User: Which surface of the target, a family I36 peptidase inhibitor from Nocardia, does this nanobody cover?

Target: MLSIGIAAGGAAFSAAPASALSSYDCPGGTFCGWDGRDGAGNMIVQVNANCVLHDIGNGGAGDQLTSYWNRTRKTVGLYDWMGDHWQLLASVADNKRGTLPHAADKKTDAVQVCI

Starting nanobody: QVQLQESGGGLVAAGGSLRLSCAASGNTIKNYFMGWYRQAPGKERELVASIEPLDGTDYADSVKGRFTISRDNAKNTVYLAMASLKPEDTAVYYCAARDVRKPTLDALSPSGMDYWGQGTQVTVSS

Modelled complex:
């Protein structure tokens, strides 16, 4: 696999590769989002199931979300900031995972659990 | 723009049951997070049960297994079926709605709700 790390054999850091081939690496109880399709690429958001608004645009992760997995047991809303108001892009039911359609891809600026 | 009217409260003996209704008018509730809150004297208003537009439900620990929230979009009404009532369930029960097409800072807080009913009293005698 993935080697990385070093020659001595990534052996000390199994961290990278056990999941190098995996997609959708998301802890239970959270909502996760990635900048690649099908749970791949960089994880750009991981939020717990607290029912608050998570403004990922102000944290520098806005407009990157491409795929997701909702493990919060609540419905999650994905919102786009339109310059003067929020627009709901998608409602993601519990345990749903997948890749956003083109119309919603790379537009999410906030994630709200419990919608 | 949405008006909510609760009904079904009253006096009931411990162990008994009641069914509260929350009739909505002015707009359809299909895009609304709906909640039942209660407030006992001297206490803060607390969420009892909620139902999402996609029909996911949640309950306060103190009522799990005894209360059931449901929604009938055709009648624009939300219900709270309460069973095995206890004196500590005595409170004014409020129906509340939040439009999920826009986010709010804290989705379950009373301050996050857009519309409230006037409340209906539930009194459980021991």
């Amino acid at each position: 696999m993935l080697s990385i790390g070093i020659a001595a054999g990534g052996a000390a850091f199994s961290a990278a590769p056990a999941s190098a081939l995996s997609s959708y690496d998301c802890p239970g109880g959270t909502f996760c989002g990635w900048d690649g399709r099908d749970g791949a690429g960089n994880m750009i958001v991981q939020v717990n199931a607290n029912c608050v608004l998570h403004d990922i645009g102000n944290g520098g992760a806005g407009d990157q979300l491409t795929s997701y997995w909702n493990r919060t047991r609540k419905t999650v809303g994905l919102y786009d900031w339109m310059g003067d108001h929020w627009q709901l892009l998608a409602s993601v039911a519990d345990n749903k995972r997948g890749t956003l359609p083109h119309a919603a891809d790379k537009k999410t600026d906030a994630v709200q659990v419990c919608i | 723009q949405v008006q909510l009217q609760e009904s079904g409260g009253g006096l009931v003996a411990a162990g008994g049951s009641l069914r509260l209704s929350c009739a909505a008018s002015g707009n359809t509730i299909k895009n609304y997070f709906m909640g039942w809150y209660r407030q006992a004297p001297g206490k803060e208003r607390e969420l009892v049960a909620s139902i999402e537009p996609l029909d996911g439900t949640d309950y306060a620990d103190s009522v799990k297994g005894r209360f059931t929230i449901s929604r009938d979009n055709a009648k624009n009404t939300v219900y709270l079926a309460m069973a095995s009532l206890k004196p500590e369930d005595t409170a004014v029960y409020y129906c509340a709605a939040r439009d999920v097409r826009k986010p709010t800072l804290d989705a379950l807080s009373p301050s996050g709700m857009d519309y409230w009913g006037q409340g209906t009293q539930v009194t459980v005698s021991s």

Reply: It covers a patch of strands and loops, including the target's L53, Y79 and W86, its K74 and T75, and its C-terminal end. Numbering is sequential along each chain, with no antibody scheme. All structures and outcomes here are computed predictions, untested by experiment.

User: The binder's E52, in CDR2, hydrogen-bonds to the target's T75 and packs against it and I115. Does E52S make the binder stick better?

Reply: Yes, predicted binding improves, and this becomes the running best. Serine keeps a hydrogen bond to T75, while the binder's L54 gains contact with the target's T75, S91 and V92. The shorter side chain probably lets the loop settle closer.

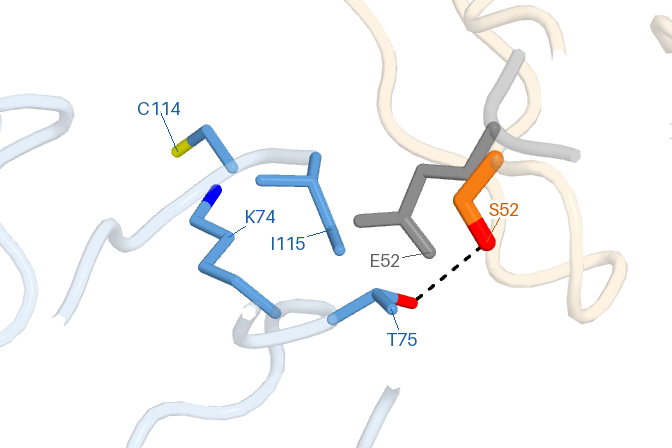
E52S beside the target's T75 and I115, with the old side chain gray, the new one orange and target residues blue. Throughout, dashed lines are the polar contacts of just the one model drawn; the discussion ignores those that don't recur across predictions.

User: The binder's P53 rests on the target's I115. Good or bad for binding: P53V?

Reply: Good, in the prediction, so it is carried forward. Valine still packs on I115 and adds a backbone-to-backbone hydrogen bond with it, plausibly because it has the amide hydrogen that proline lacks.

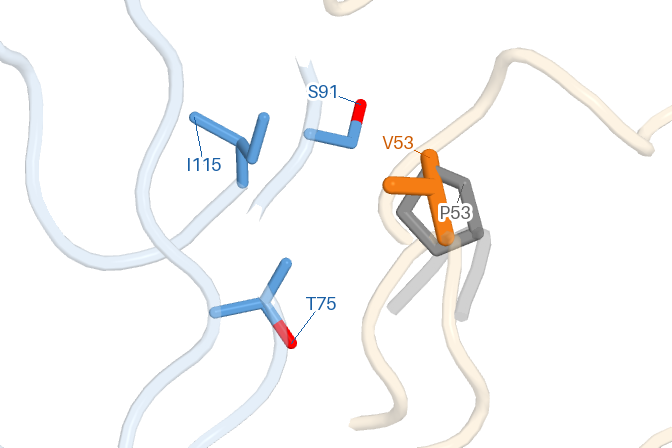
P53V with the target's T75, S91 and I115.

User: The binder's S52 bonds to the target's T75, L54 lies against T75 and S91 to A93, and K102 grazes Y79. Briefly: S52G+L54F+K102L and binding?

Reply: It impairs predicted binding. Glycine loses the T75 bond, phenylalanine keeps leucine's partners, and L102 makes only glancing contact. The lost bond may matter, but the mutations share the result.

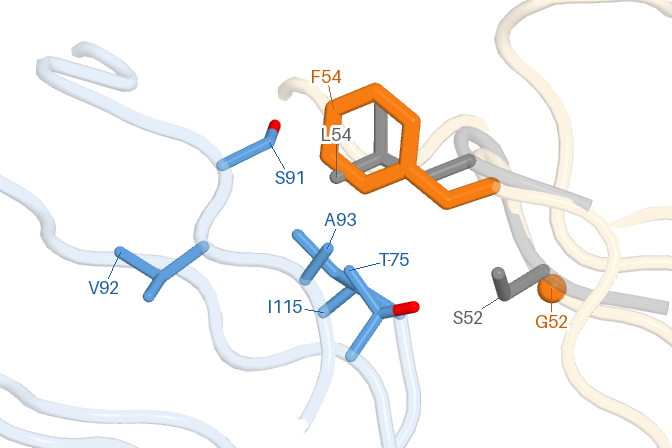
S52G and L54F near the target's T75, S91, V92 and A93.

User: In CDR1, F33 packs on the target's C114 and I115. What is the net effect of F33I?

Reply: No net effect is predicted, so the running best stands. Isoleucine covers the same residues, suggesting the ring is dispensable. The binder's R98 also gains a hydrogen bond to the target's Q112, and its L108 reaches C114, without evident benefit.

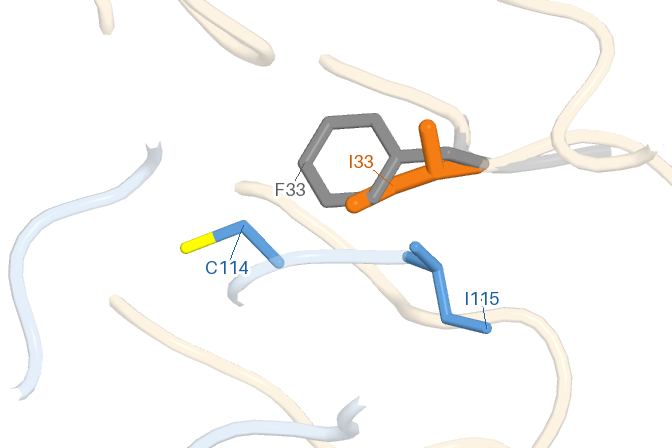
F33I against the target's C114 and I115.

User: In CDR3, P103 sits against the target's L53, Y79 and W86. Does P103W strengthen binding?

Reply: No, predicted binding is far worse, and there is no reliable placement of the binder. Tryptophan may be too bulky for this hydrophobic spot, and the loop may miss proline's rigidity.

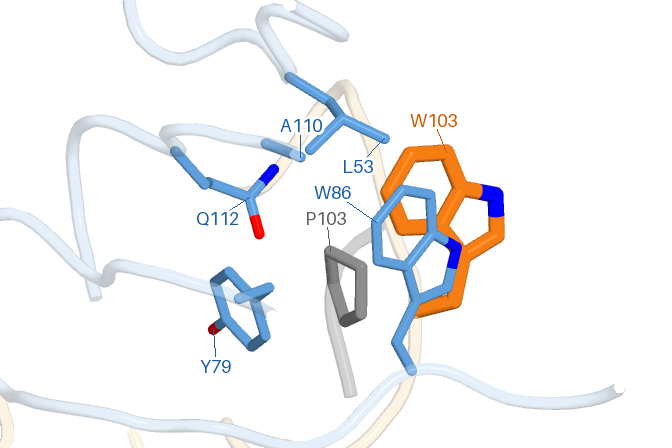
P103W laid onto the earlier pose, by the target's L53, Y79 and W86.

User: The binder's D58 forms a salt bridge with the target's K74, and V100 touches I115 and bonds to Y79 through its backbone. Good or bad: changing both along with P103, as D58E+V100L+P103A?

Reply: Very bad, by prediction. The docking is too uncertain to read contacts from. Alanine would offer the hydrophobic spot less surface than proline, but no single mutation can be blamed.

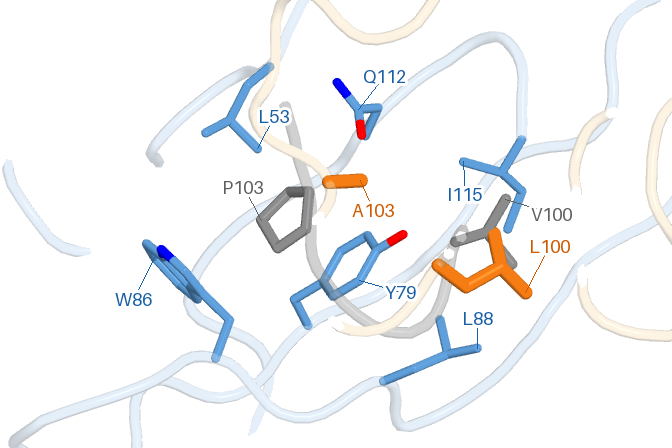
V100L and P103A laid onto the earlier pose, near the target's Y79, W86 and I115.

User: The binder's T104 makes a backbone hydrogen bond with the target's Q112. T104V and binding?

Reply: No appreciable effect is expected, and it is not adopted here. The bond survives, and the binder's P103 and A107 gain contact with the target's Q112 and C114, respectively. Valine resembles threonine in shape, so the hydroxyl seems unnecessary.

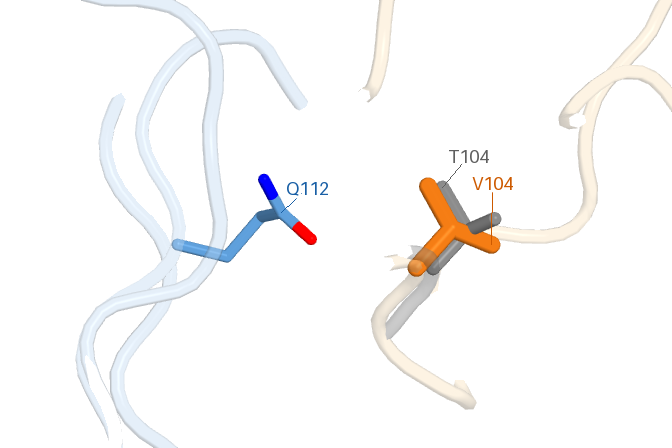
T104V beside the target's Q112.

User: The binder's R98 hydrogen-bonds to the backbone of the target's C114, while F33 packs on C114 and I115, and T104 bonds to Q112. What is the net effect of F33N+R98K+T104I?

Reply: A large predicted loss, with no trustworthy binding geometry. Asparagine puts a polar group at a greasy contact, and lysine may not reproduce arginine's bond, though the causes cannot be separated.

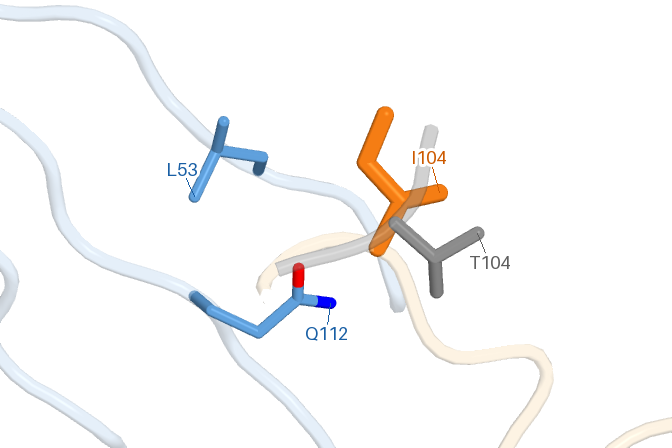
T104I with the target's L53 and Q112.

User: In the running best, L105 only brushes the target's C51, V52 and L53. Does L105P help?

Reply: No, predicted binding stays roughly where it was. Proline brushes the same residues, so leucine's side chain probably contributes little.

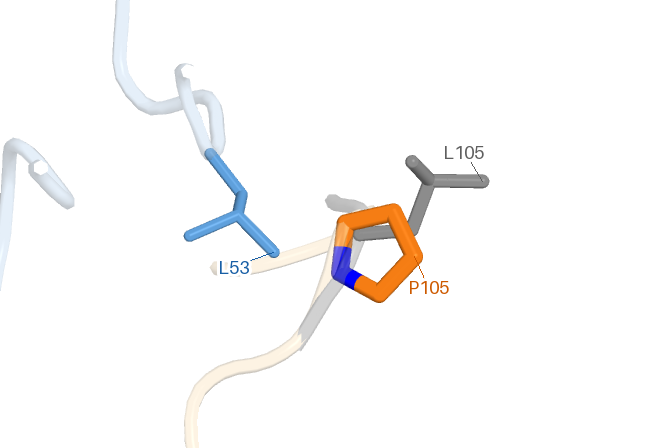
L105P beside the target's L53.

User: The binder's A107 packs on the target's C51, and their backbones hydrogen-bond. Good or bad: A107G?

Reply: Neither, as modelled. Glycine loses the bond and hardly meets C51, so the contacts do not explain why the design holds up.

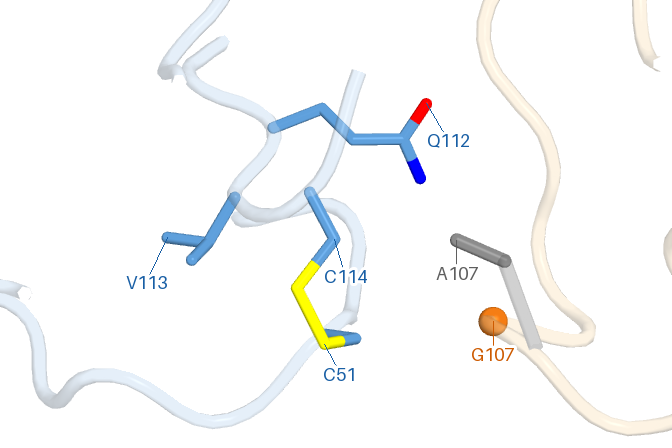
A107G near the target's C51, Q112 and C114.

User: Back to the binder's V100, which packs on the target's I115 and bonds to Y79. Briefly: V100Y?

Reply: It weakens predicted binding. The backbone bond to Y79 remains, but tyrosine lies against the target's L88 instead of I115. A compact side chain apparently suits the space beside I115 better.

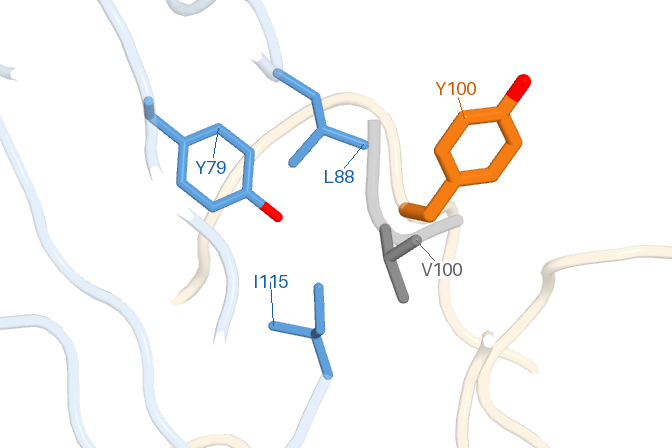
V100Y among the target's Y79, L88 and I115.

User: What is the net effect of P103L, at the proline facing the target's L53, Y79 and W86?

Reply: A predicted loss, though milder than with tryptophan. Leucine keeps those partners and adds the target's Q112. Extra contact does not compensate, which suggests that proline's compact shape or backbone restraint matters.

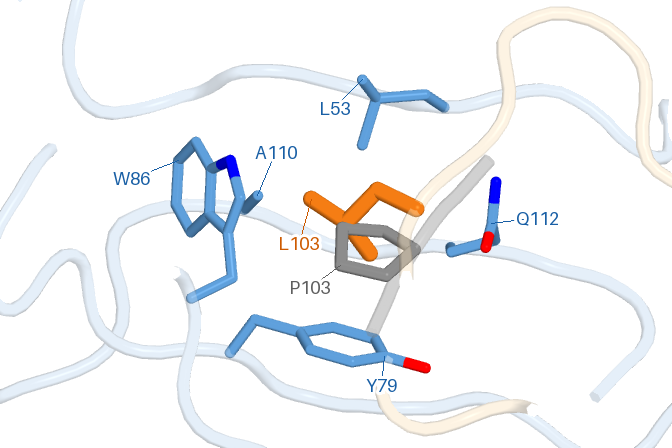
P103L against the target's L53, Y79, W86 and Q112.

User: The binder's V100 contacts the target's Y79 and I115, R101 skims Y79, W86 and L88, and A107 bonds to C51. Does V100L+R101F+A107L bind better?

Reply: No, it is predicted to bind much worse. L100 keeps valine's contacts, and F101 remains peripheral. L107 packs on the target's C51, V52 and Q112 but loses the backbone bond, and the binder's T104 loses its bond to Q112. Bulk at 107 may displace the loop, though that mutation is not tried alone.

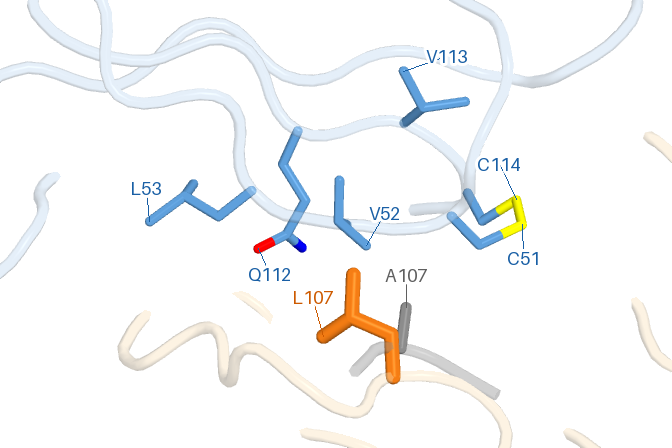
A107L beside the target's C51, V52 and Q112.

User: The binder's R98 bonds to the target's C114, V100 meets Y79 and I115, and P103 packs on L53, Y79 and W86. Good or bad: R98V+V100L+P103F?

Reply: Very bad, in the prediction, with no dependable bound arrangement. Valine cannot make arginine's side-chain bond, and the proline is gone. Either could contribute, as could V100L.

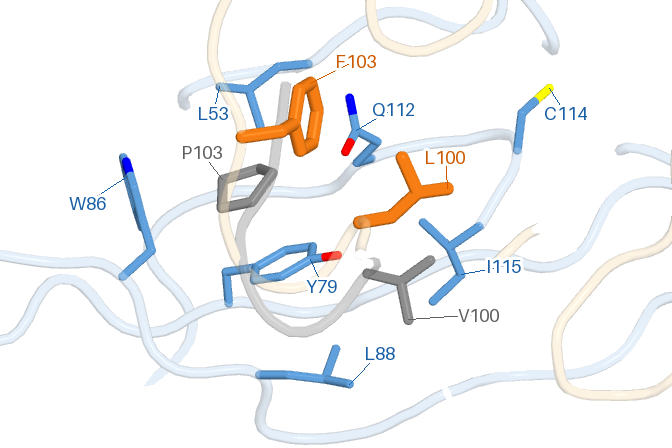
V100L and P103F laid onto the earlier pose, near the target's Y79, W86 and I115.

User: The binder's F33 packs on the target's C114 and I115, T104 bonds to Q112, and D106 grazes C51. F33I+T104V+D106N and binding?

Reply: It improves predicted binding and becomes the running best. I33 and V104 keep their predecessors' contacts, and N106 lightly touches the target's C51 and V52. The added R98 and L108 contacts seen with F33I return. Since F33I and T104V are each neutral alone, removing the charge at 106 may help, or the gain may need the combination.

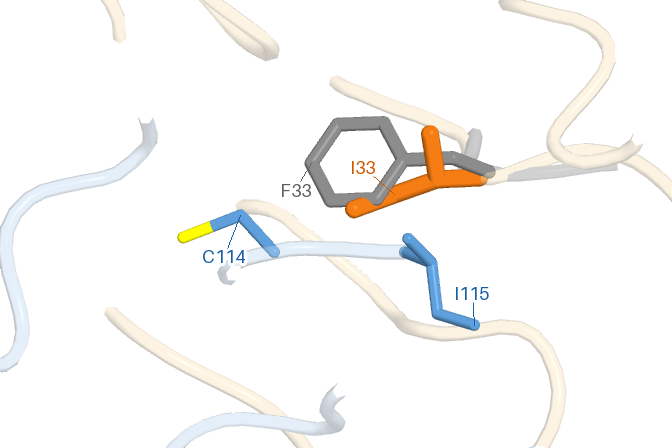
F33I, from the combined design, against the target's C114 and I115.

User: The binder's L54 lies against the target's T75, S91, V92 and A93. What is the net effect of L54F alone?

Reply: A net loss in predicted binding. Phenylalanine touches the same residues, but the binder's S52 no longer packs on T75. The ring may nudge CDR2 out of its close fit.

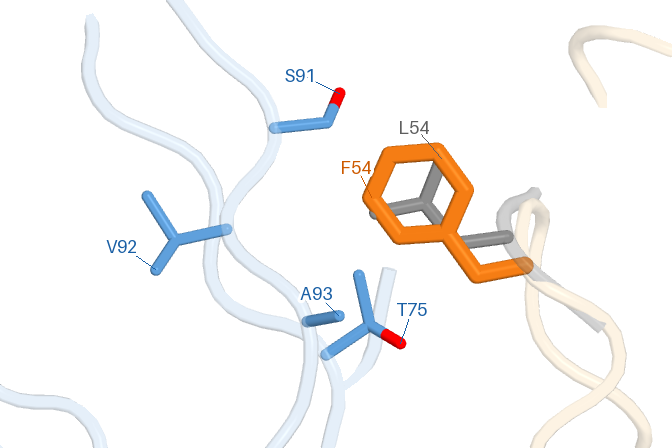
L54F against the target's T75, S91, V92 and A93.

User: Which design is best overall?

Reply: The one carrying F33I+E52S+P53V+T104V+D106N. It is predicted to bind far better than the start, with a confidently modelled interface.

Final nanobody: QVQLQESGGGLVAAGGSLRLSCAASGNTIKNYIMGWYRQAPGKERELVASISVLDGTDYADSVKGRFTISRDNAKNTVYLAMASLKPEDTAVYYCAARDVRKPVLNALSPSGMDYWGQGTQVTVSS

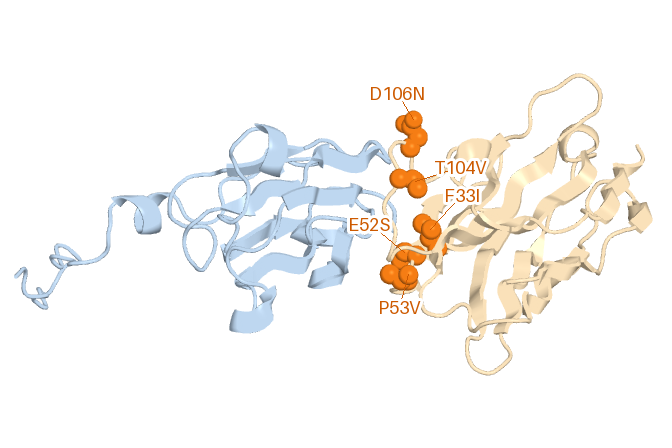
The final complex, with the target pale blue, the binder pale orange and side chains that differ from the start as orange spheres.

User: What does this target want from a binder?

Reply: In CDR2, the predictions favor a small hydrogen-bonding residue at 52 beside the target's T75, valine at 53 pairing its backbone with I115, and leucine at 54. The target's C114 and I115 take hydrophobic cover from the binder's 33, either isoleucine or phenylalanine, with a compact valine at 100 also meeting I115.

In CDR3, they favor proline at 103 against the target's L53, Y79 and W86. The binder's 104, 105 and 107 make backbone bonds to the target's Q112, L53 and C51, and each tolerates some change. The binder's R98, bonded to Q112 and C114, and D58, paired with K74, look worth keeping, although neither is changed alone.

The predictions disfavor aromatic rings at binder positions 54 and 100, replacing the proline at 103, and possibly bulk at 107.